Biochemist: What is the tyrosine in the middle of this site?

Structural biologist: It sits on a helix of the target, a Bacillus toxin of the PemK/MazF family from a type II toxin-antitoxin system, and a 76-residue minibinder gathers several side chains around it. All the structures and binding effects here are computed, not measured.

Biochemist: The target sequence is: MKITVDKKVKKFYLAFSNTRKPKDSKWKPAVGHEIQVGKYCFFAIPTFNHINVSEVTTGLQVLKIPMTPSIYQKTLDKEDTLKLFESVGEDLIKIIKKQSAADLDKSLIENRRIIFSMLGEMPPIEVYDMEGAAE

The starting binder is: KKKKRRERRMGYILRLFLESQKQDEKAKKAMKTPKYKKLMKQFLKYLDDVDDDDDDDDEFIRKVLPYWKAFSKILQ

Backbone model:
């Protein structure tokens, strides 16, 4: 499978579910980079304790990468960060290959239906101008 | 020029984190609190004072990660 990390920053949406307060469930916006693996599309966004890797069309997390000092050191500049995300693509290949493509595709379709019924339509994913928004 | 220097020193992944928080209304409100502004001012002052020629990456990372954790506690 071909791995392509998009160097453009985009605004993505996580399917945030709060089972204790369902009214707080929402499409949670985040900015990061797209990771294409074959026909499947993912995105990577940081938190203080991990990098969240999620599937684009469902906003569901598929991987966590701990934010260790070593990982932070590999993400000091954009080019090294994109290289790290390429290596994440290799881990995503392993996850994709553990199941049949037909089963994965059916799971994605069903997950989209469930999530959209709970949260509504996902907002459009757009390129984010990080350089002009620097603070 | 000072803004660009801070961005280079802050690290790309931390900049992505802060931009993501601006997209969330709850976190955006927390960014307007005096507690967040004081912490950010302290962090930016630290970034201004760090020596570009310092090869001790372990010390820099050791200082930045606690700041990041503190930001996250305010913004969650």
């Amino acid at each position: 499978m071909k791995i392509t990390v998009d160097k453009k920053v985009k605004k993505f949406y996580l399917a945030f579910s709060n089972t204790r307060k369902p009214k707080d469930s929402k499409w949670k916006p985040a900015v990061g980079h797209e990771i294409q693996v074959g026909k499947y599309c993912f995105f990577a966004i940081p938190t203080f304790n991990h990098i969240n890797v999620s599937e684009v069309t469902t906003g569901l997390q598929v991987l966590k990468i701990p934010m260790t000092p070593s990982i932070y050191q590999k993400t000091l500049d954009k080019e090294d960060t994109l290289k790290l995300f390429e290596s994440v693509g290799e881990d995503l290949i392993k996850i994709i290959k553990k199941q049949s493509a037909a089963d994965l595709d059916k799971s994605l379709i069903e997950n989209r239906r469930i999530i959209f019924s709970m949260l509504g339509e996902m907002p459009p994913i757009e390129v984010y101008d990080m350089e002009g928004a620097a603070e | 020029k000072k803004k660009k220097r801070r961005e280079r020193r802050m690290g790309y992944i931390l900049r992505l984190f802060l931009e993501s928080q601006k997209q969330d209304e709850k976190a955006k409100k927390a960014m307007k609190t005096p507690k967040y502004k004081k912490l950010m001012k302290q962090f930016l002052k630290y970034l201004d004072d760090v020596d570009d020629d310092d090869d001790d990456d372990d010390e820099f990372i050791r200082k930045v990660l606690p700041y990041w954790k503190a930001f996250s506690k305010i913004l969650q």

How do they meet?

Structural biologist: That tyrosine is the target's Tyr72. The binder's second helix, including Tyr12, Ile13, Leu16 and Phe17, runs from there across the target's strands. Its fifth helix covers target Phe48, Pro69 and Tyr72.

Biochemist: What happens with Glu7→Arg in the binder's first helix and Asp58→Leu in its fifth?

Structural biologist: Predicted binding is improved. Glu7 lay near the target's Glu131, like charge against like, whereas the arginine has no lasting contact. Asp58 had no steady partner, but the leucine rests on target Pro69. Less repulsion or more hydrophobic contact could explain the gain. The backbone hydrogen bond to target Tyr72 also shifts from binder Met10 to Gly11. Both changes enter the working design.

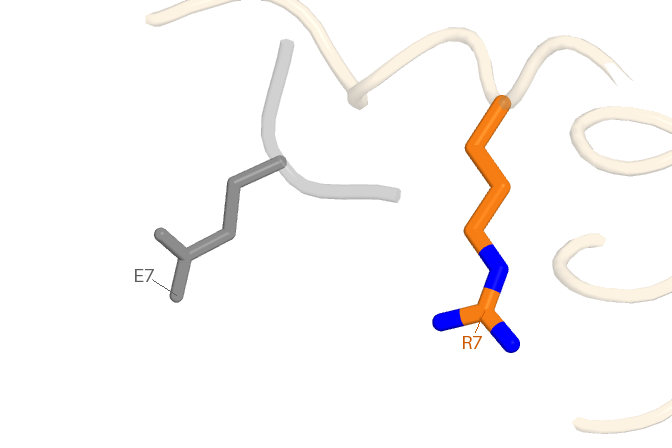
Glu7→Arg, with the old binder laid onto the new pose, old side chain gray and new orange; target residues, blue in these close-ups, are too distant to appear. These views use one predicted model apiece and draw its polar contacts as dashes; the text counts only contacts that most of the models share.

Biochemist: And Tyr12→Leu with Trp68→Ile?

Structural biologist: That variant is predicted to bind far worse. Tyr12 hydrogen-bonded to target His33 and lay against Asp77, Lys78 and Thr81; leucine keeps only Lys78 and Thr81, and the backbone bonds to Thr75 and Leu76 disappear. Trp68 spanned target Pro46, Thr47, Phe48, Met67 and Tyr72, while isoleucine reaches just Phe48. Either missing ring could be responsible.

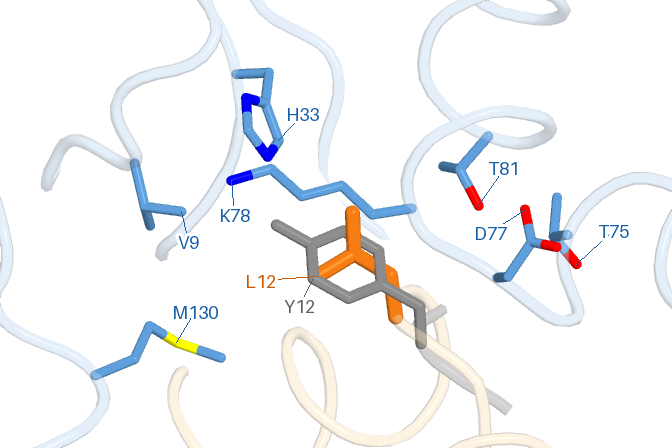
Tyr12→Leu beside target His33, Asp77, Lys78 and Thr81.

Biochemist: What about Leu14→Phe alone, in the second helix?

Structural biologist: Predicted affinity decreases. Leu14 only grazed target Tyr72, and phenylalanine packs against it. But the backbone bond to Tyr72 returns to binder Met10, and Trp68 trades its packing on target Thr47 for hydrogen bonds to the nearby backbone. The ring may displace well-seated neighbours.

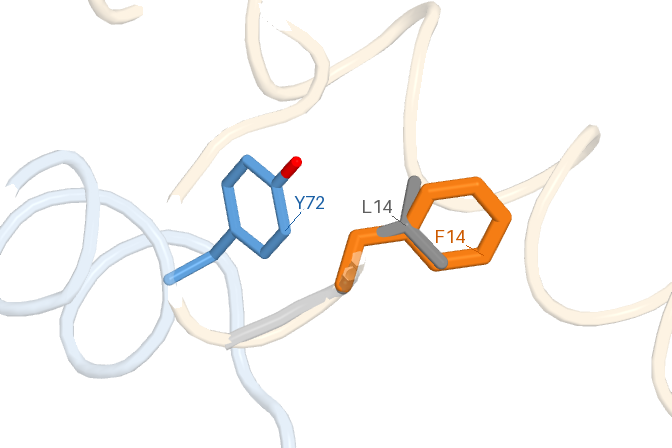
Leu14→Phe next to target Tyr72.

Biochemist: How does Met10→Lys, in the loop before that helix, fare with Leu16→Tyr?

Structural biologist: It brings a large predicted loss. Position 10 has only a glancing contact either way. Leu16 sat against target Val9, Pro46 and Met130; tyrosine reaches toward Gly32, His33 and Phe85, bonding to the backbone of His33 and Ala44. Binder Tyr12 meanwhile loses its packing on His33 and its backbone bond to Thr75, so crowding is plausible, though the lysine may contribute.

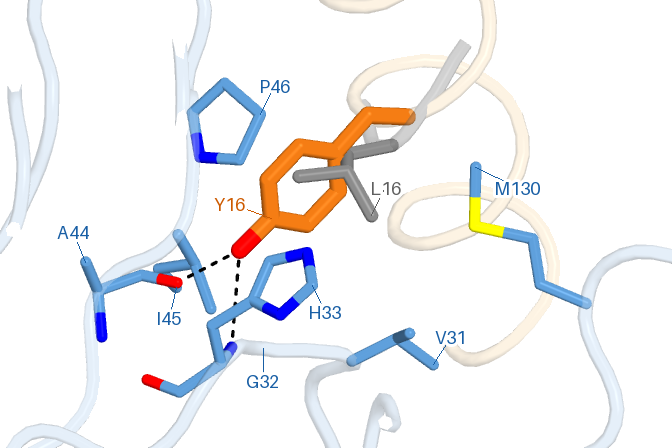
Leu16→Tyr among target Gly32, His33, Ala44 and Pro46.

Biochemist: Take Ile13→Tyr with Glu19→Met, both in the second helix.

Structural biologist: Predicted binding is sharply reduced. Ile13 fitted among target Pro46, Ile51, Met67, Tyr72 and Thr75. Tyrosine adds hydrogen bonds to the backbone of Thr47 and His50 but loses Tyr72. Methionine gives up Glu19's hydrogen bond to target Tyr128 and its contact with Val31. This pair cannot tell us which matters more.

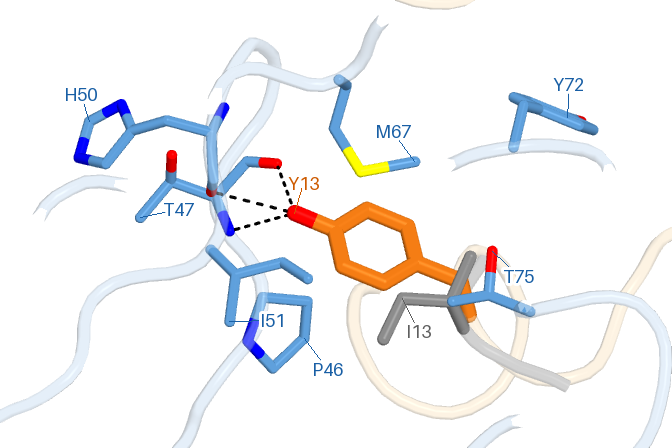
Ile13→Tyr among target Pro46, Thr47, His50, Met67 and Tyr72.

Biochemist: Suppose Glu19→Met comes with Leu16→Trp and, in the fifth helix, Lys69→Val.

Structural biologist: The combination is predicted to diminish binding greatly. Tryptophan touches a broad stretch of target, including Val31 through His33 and Ala44 through Pro46, but leaves Val9, and binder Ser20 comes off target Ala30. Met19 again lacks the bond to Tyr128, and Val69 loses the lysine's contact with target Phe48. Excess bulk at 16 is one possible cause.

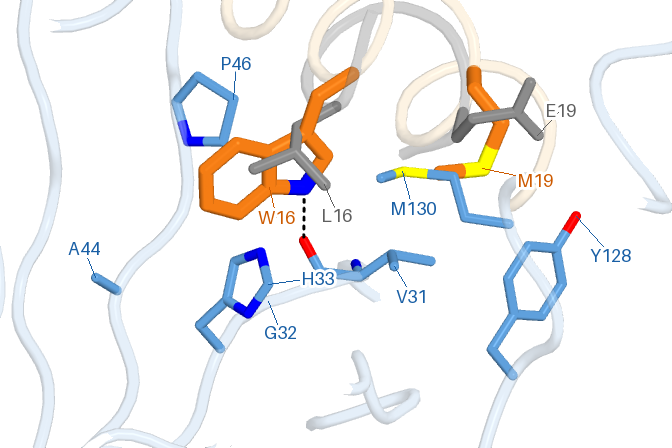
Leu16→Trp and Glu19→Met near target Val31, His33, Pro46 and Tyr128.

Biochemist: What do Lys22→Arg and Val64→Ala do?

Structural biologist: Predicted affinity falls steeply. Lys22, in the second helix, hydrogen-bonded to the backbone of target Ala133, and arginine finds no stable partner. In the fifth helix, Ala64 still touches target Tyr72, but with less hydrophobic surface than valine offers. Either change could loosen the fit.

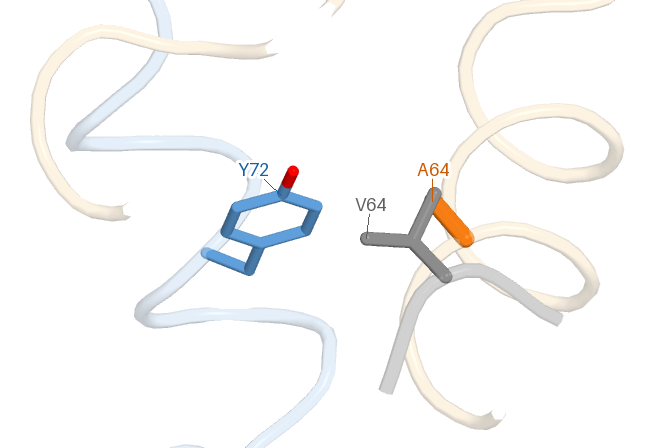
Val64→Ala beside target Tyr72.

Biochemist: And Ile13→Tyr by itself?

Structural biologist: It is predicted to bind much worse, so this change is damaging even without Met19. The new bonds to the target backbone form again, but position 13 loses Tyr72, Gly11 loses its bond to Tyr72, and binder Leu65 leaves Pro69. I infer that the ring is too large for this hydrophobic pocket.

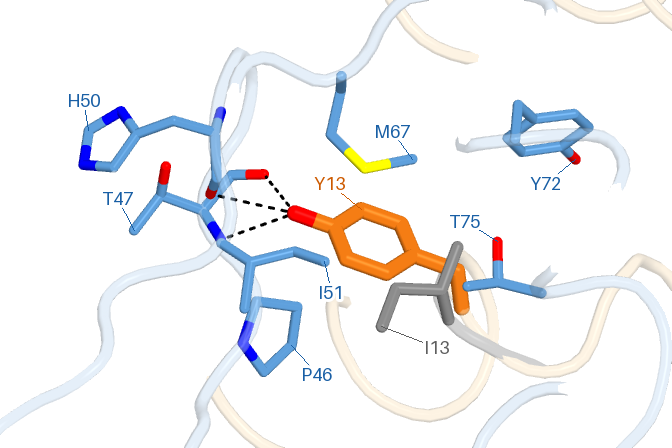
Ile13→Tyr alone, with target Pro46, Ile51, Met67, Tyr72 and Thr75.

Biochemist: How about Leu16→Phe together with Leu65→Phe?

Structural biologist: The predicted loss is large. Both rings keep the leucines' partners and add more: target Val31, Gly32 and His33 for Phe16, Met67 and Thr68 for Phe65. Yet binder Tyr12 slips off Met130, and Glu19 off Val31. Every aromatic at 16 accompanies a heavy loss, suggesting limited room, although none appears alone.

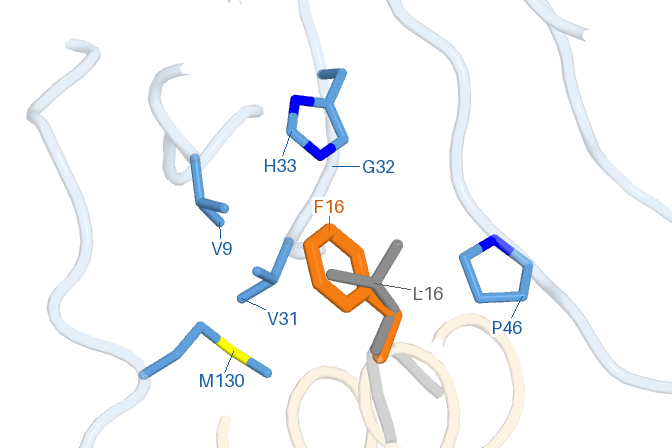
Leu16→Phe among target Val9, Val31, His33, Pro46 and Met130.

Biochemist: What of Ser20→Thr, farther along the second helix?

Structural biologist: Predicted binding is essentially unchanged. Threonine, like serine, touches target Ala30 and hydrogen-bonds to the backbone of Val31, so the extra methyl seems tolerated. Binder Asp24 loses its salt bridge to target Lys26 at no evident cost. The working design keeps serine.

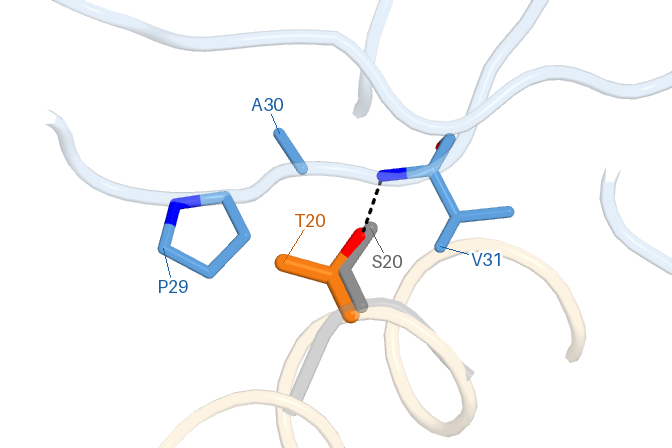
Ser20→Thr beside target Pro29, Ala30 and Val31.

Biochemist: And Ile13→Gln?

Structural biologist: That is predicted to diminish binding severely. Glutamine keeps target Pro46, Tyr72 and Thr75 but misses Ile51 and Met67, and binder Leu65 lets go of Pro69 and Tyr72. A polar amide probably suits this greasy pocket poorly. With the tyrosine result, that argues for a compact, nonpolar side chain.

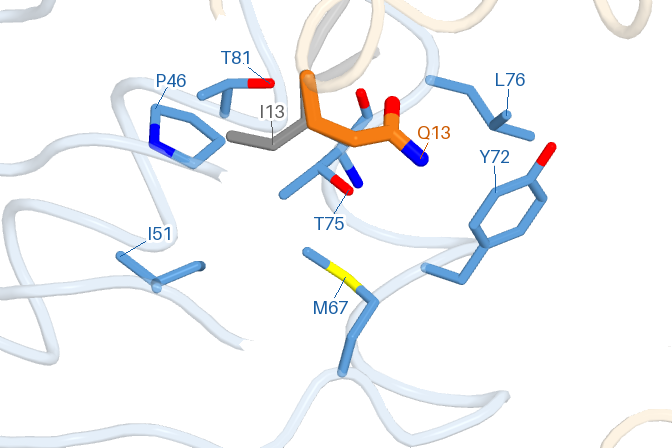
Ile13→Gln with target Pro46, Ile51, Met67, Tyr72 and Thr75.

Biochemist: What comes of Glu19→Ala, Ala30→Gly in the binder's third helix, and Asp55→Val in a loop?

Structural biologist: Together they are predicted to boost binding. Ala19 retains target Val31 and Tyr128 while giving up Met130 and the hydrogen bond, which is evidently dispensable here. Binder position 30 has no steady contact before or after. Val55 now brushes target Leu76, and neighbouring Asp56 gains a backbone bond to target Gln73. A better-seated loop might help, but no single change can be credited. All three join the working design.

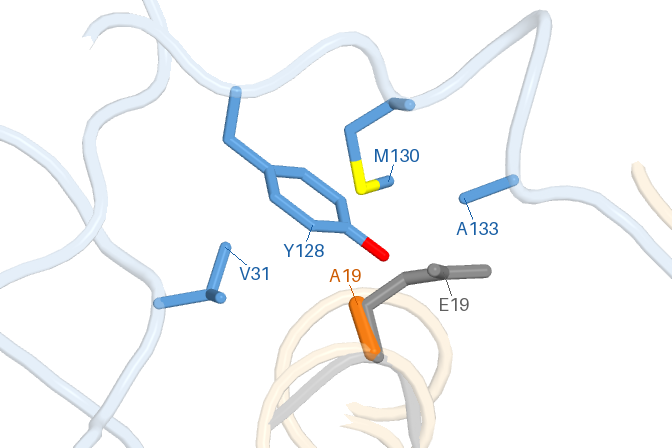
Glu19→Ala near target Val31, Tyr128 and Met130.

Biochemist: On that background, what about Leu14→Phe, Ser20→Thr and Ala27→Gly?

Structural biologist: Predicted binding is greatly reduced. Phe14 only skims target Tyr72, as leucine did, Thr20 keeps serine's contacts, and position 27 stays off the target. Gly11's bond to Tyr72 passes to Met10 again, and Leu16 leaves target Val9. Phe14 was unfavorable alone and glycine could weaken the third helix, but the contacts hardly explain so large a drop.

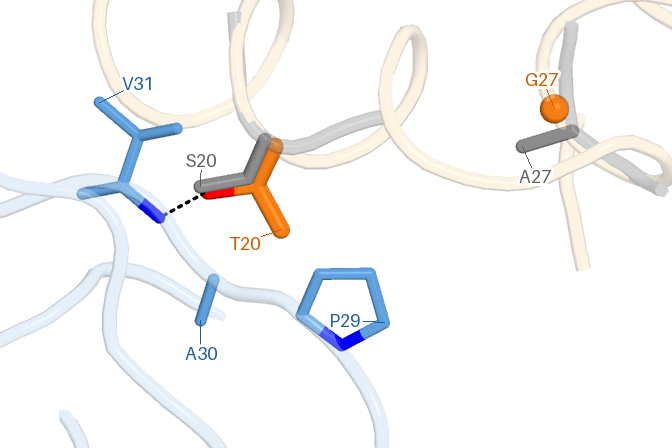
Ser20→Thr and Ala27→Gly, with target Pro29, Ala30 and Val31.

Biochemist: And Tyr12→Ile, Arg15→Met and Asp24→Ser?

Structural biologist: The variant is predicted to bind far worse, and its placement is too uncertain to describe new contacts. It removes Tyr12's ring and hydroxyl from beside target His33, Arg15's light touch on Leu76 and Met130, and Asp24's salt bridge to Lys26. I suspect Tyr12, since that bridge was expendable earlier, but this is inference.

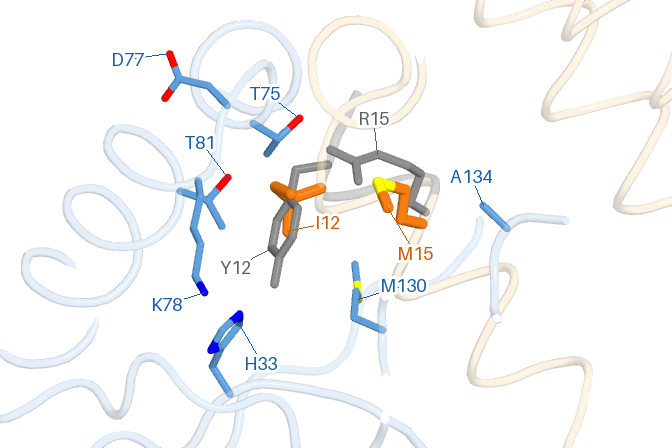
Tyr12→Ile and Arg15→Met near target His33, Lys78, Thr81 and Met130.

Biochemist: What does Tyr46→Leu do in the binder's fourth helix?

Structural biologist: Predicted affinity increases. Neither side chain makes steady contact with the target, and the only addition is binder Ile13 settling against target Ile51 again. Leucine might improve the binder's internal packing, though the contacts do not establish that. The working design takes this change.

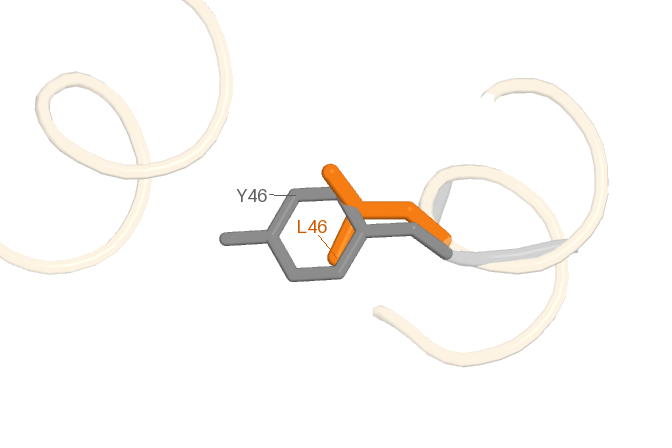
Tyr46→Leu, with no target residue near enough to draw.

Biochemist: Back in the second helix, Phe17→Trp?

Structural biologist: Predicted binding stays about the same. Tryptophan lies on target Pro46 and Thr47 as phenylalanine does, so there seems to be room for the larger ring. Binder Lys22 loses its bond to Ala133 without apparent penalty. Phenylalanine stays.

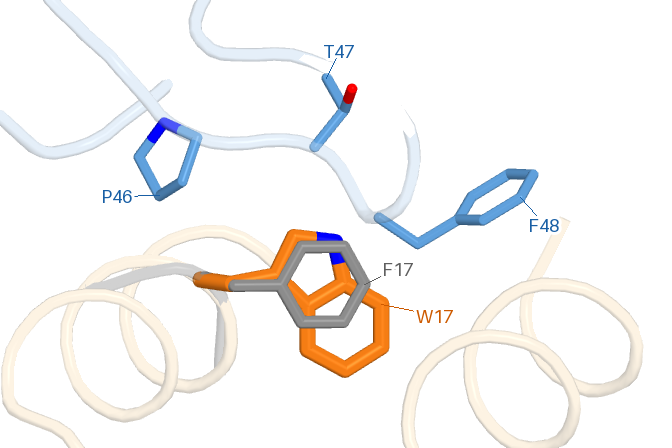
Phe17→Trp beside target Pro46, Thr47 and Phe48.

Biochemist: And Phe17→Met?

Structural biologist: There the prediction is a large loss. Methionine touches target Pro46 and Thr47 and adds Phe48, but elsewhere binder Gly11 and Asp56 lose their backbone bonds and Leu58 leaves Pro69. A flat, rigid ring may hold the binder in register in a way a flexible chain cannot.

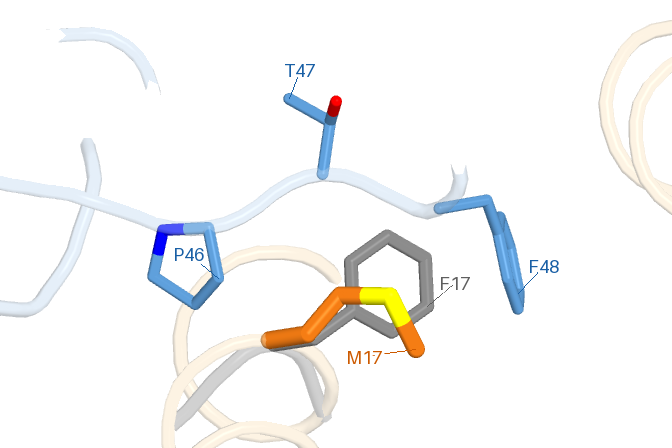
Phe17→Met beside target Pro46, Thr47 and Phe48.

Biochemist: What if Phe17→Trp comes with Gln23→Asn and Lys69→Ser?

Structural biologist: Predicted binding is effectively level with the working design. Trp17 keeps the same partners. The shorter Asn23 loses target Val31 but preserves the hydrogen bonds to Lys11 and Tyr128, and Ser69 still touches target Phe48. Retaining those interactions probably explains the tolerance. None of these changes is kept.

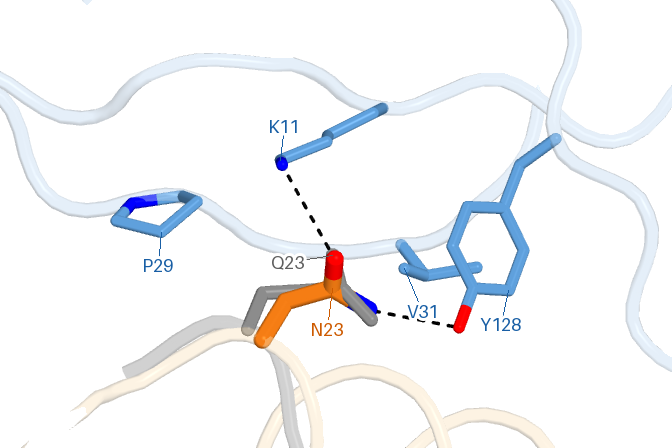
Gln23→Asn among target Lys11, Pro29, Val31 and Tyr128.

Biochemist: Which design comes out best overall?

Structural biologist: The one carrying Glu7→Arg, Glu19→Ala, Ala30→Gly, Tyr46→Leu, Asp55→Val and Asp58→Leu. It is predicted to bind far better than the start, with a confidently modelled interface.

Its sequence is: KKKKRRRRRMGYILRLFLASQKQDEKAKKGMKTPKYKKLMKQFLKLLDDVDDDDVDDLEFIRKVLPYWKAFSKILQ

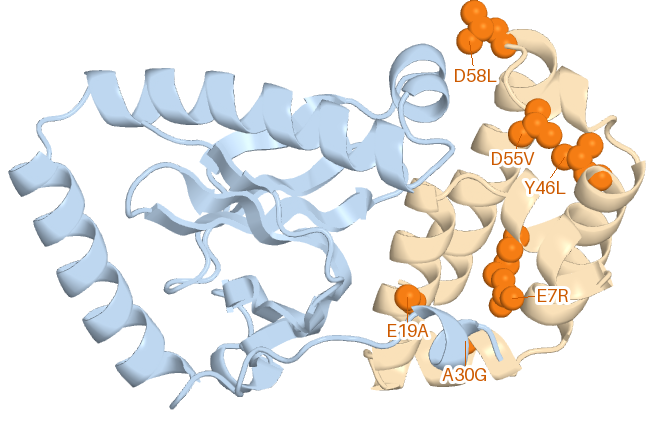
The final complex, target pale blue and binder pale orange, with side chains that differ from the start as orange spheres.

Biochemist: So what does this target want from a binder?

Structural biologist: The predictions favor a compact hydrophobic residue at binder position 13, in the pocket by target Met67 and Tyr72, and an aromatic at 17, over Pro46 and Thr47. With less certainty, because their changes came in combinations, they favor Tyr12 against His33, Leu16 against Val9 and Pro46, Trp68 across Phe48 and Tyr72, and aliphatic residues at 58, 64 and 65 along the Pro69–Tyr72 helix. At the edge, a small hydroxyl residue suits 20 and an amide suits 23.

The improved variants also shed acidic side chains at 7, 19, 55 and 58 and hold Gly11's backbone bond to Tyr72, while leucine at 46 helps from outside the interface. The predictions argue against tyrosine or glutamine at 13, phenylalanine at 14, methionine at 17 and probably any aromatic at 16. On this surface, extra contacts are a poor bargain when they seem to unseat the existing ones.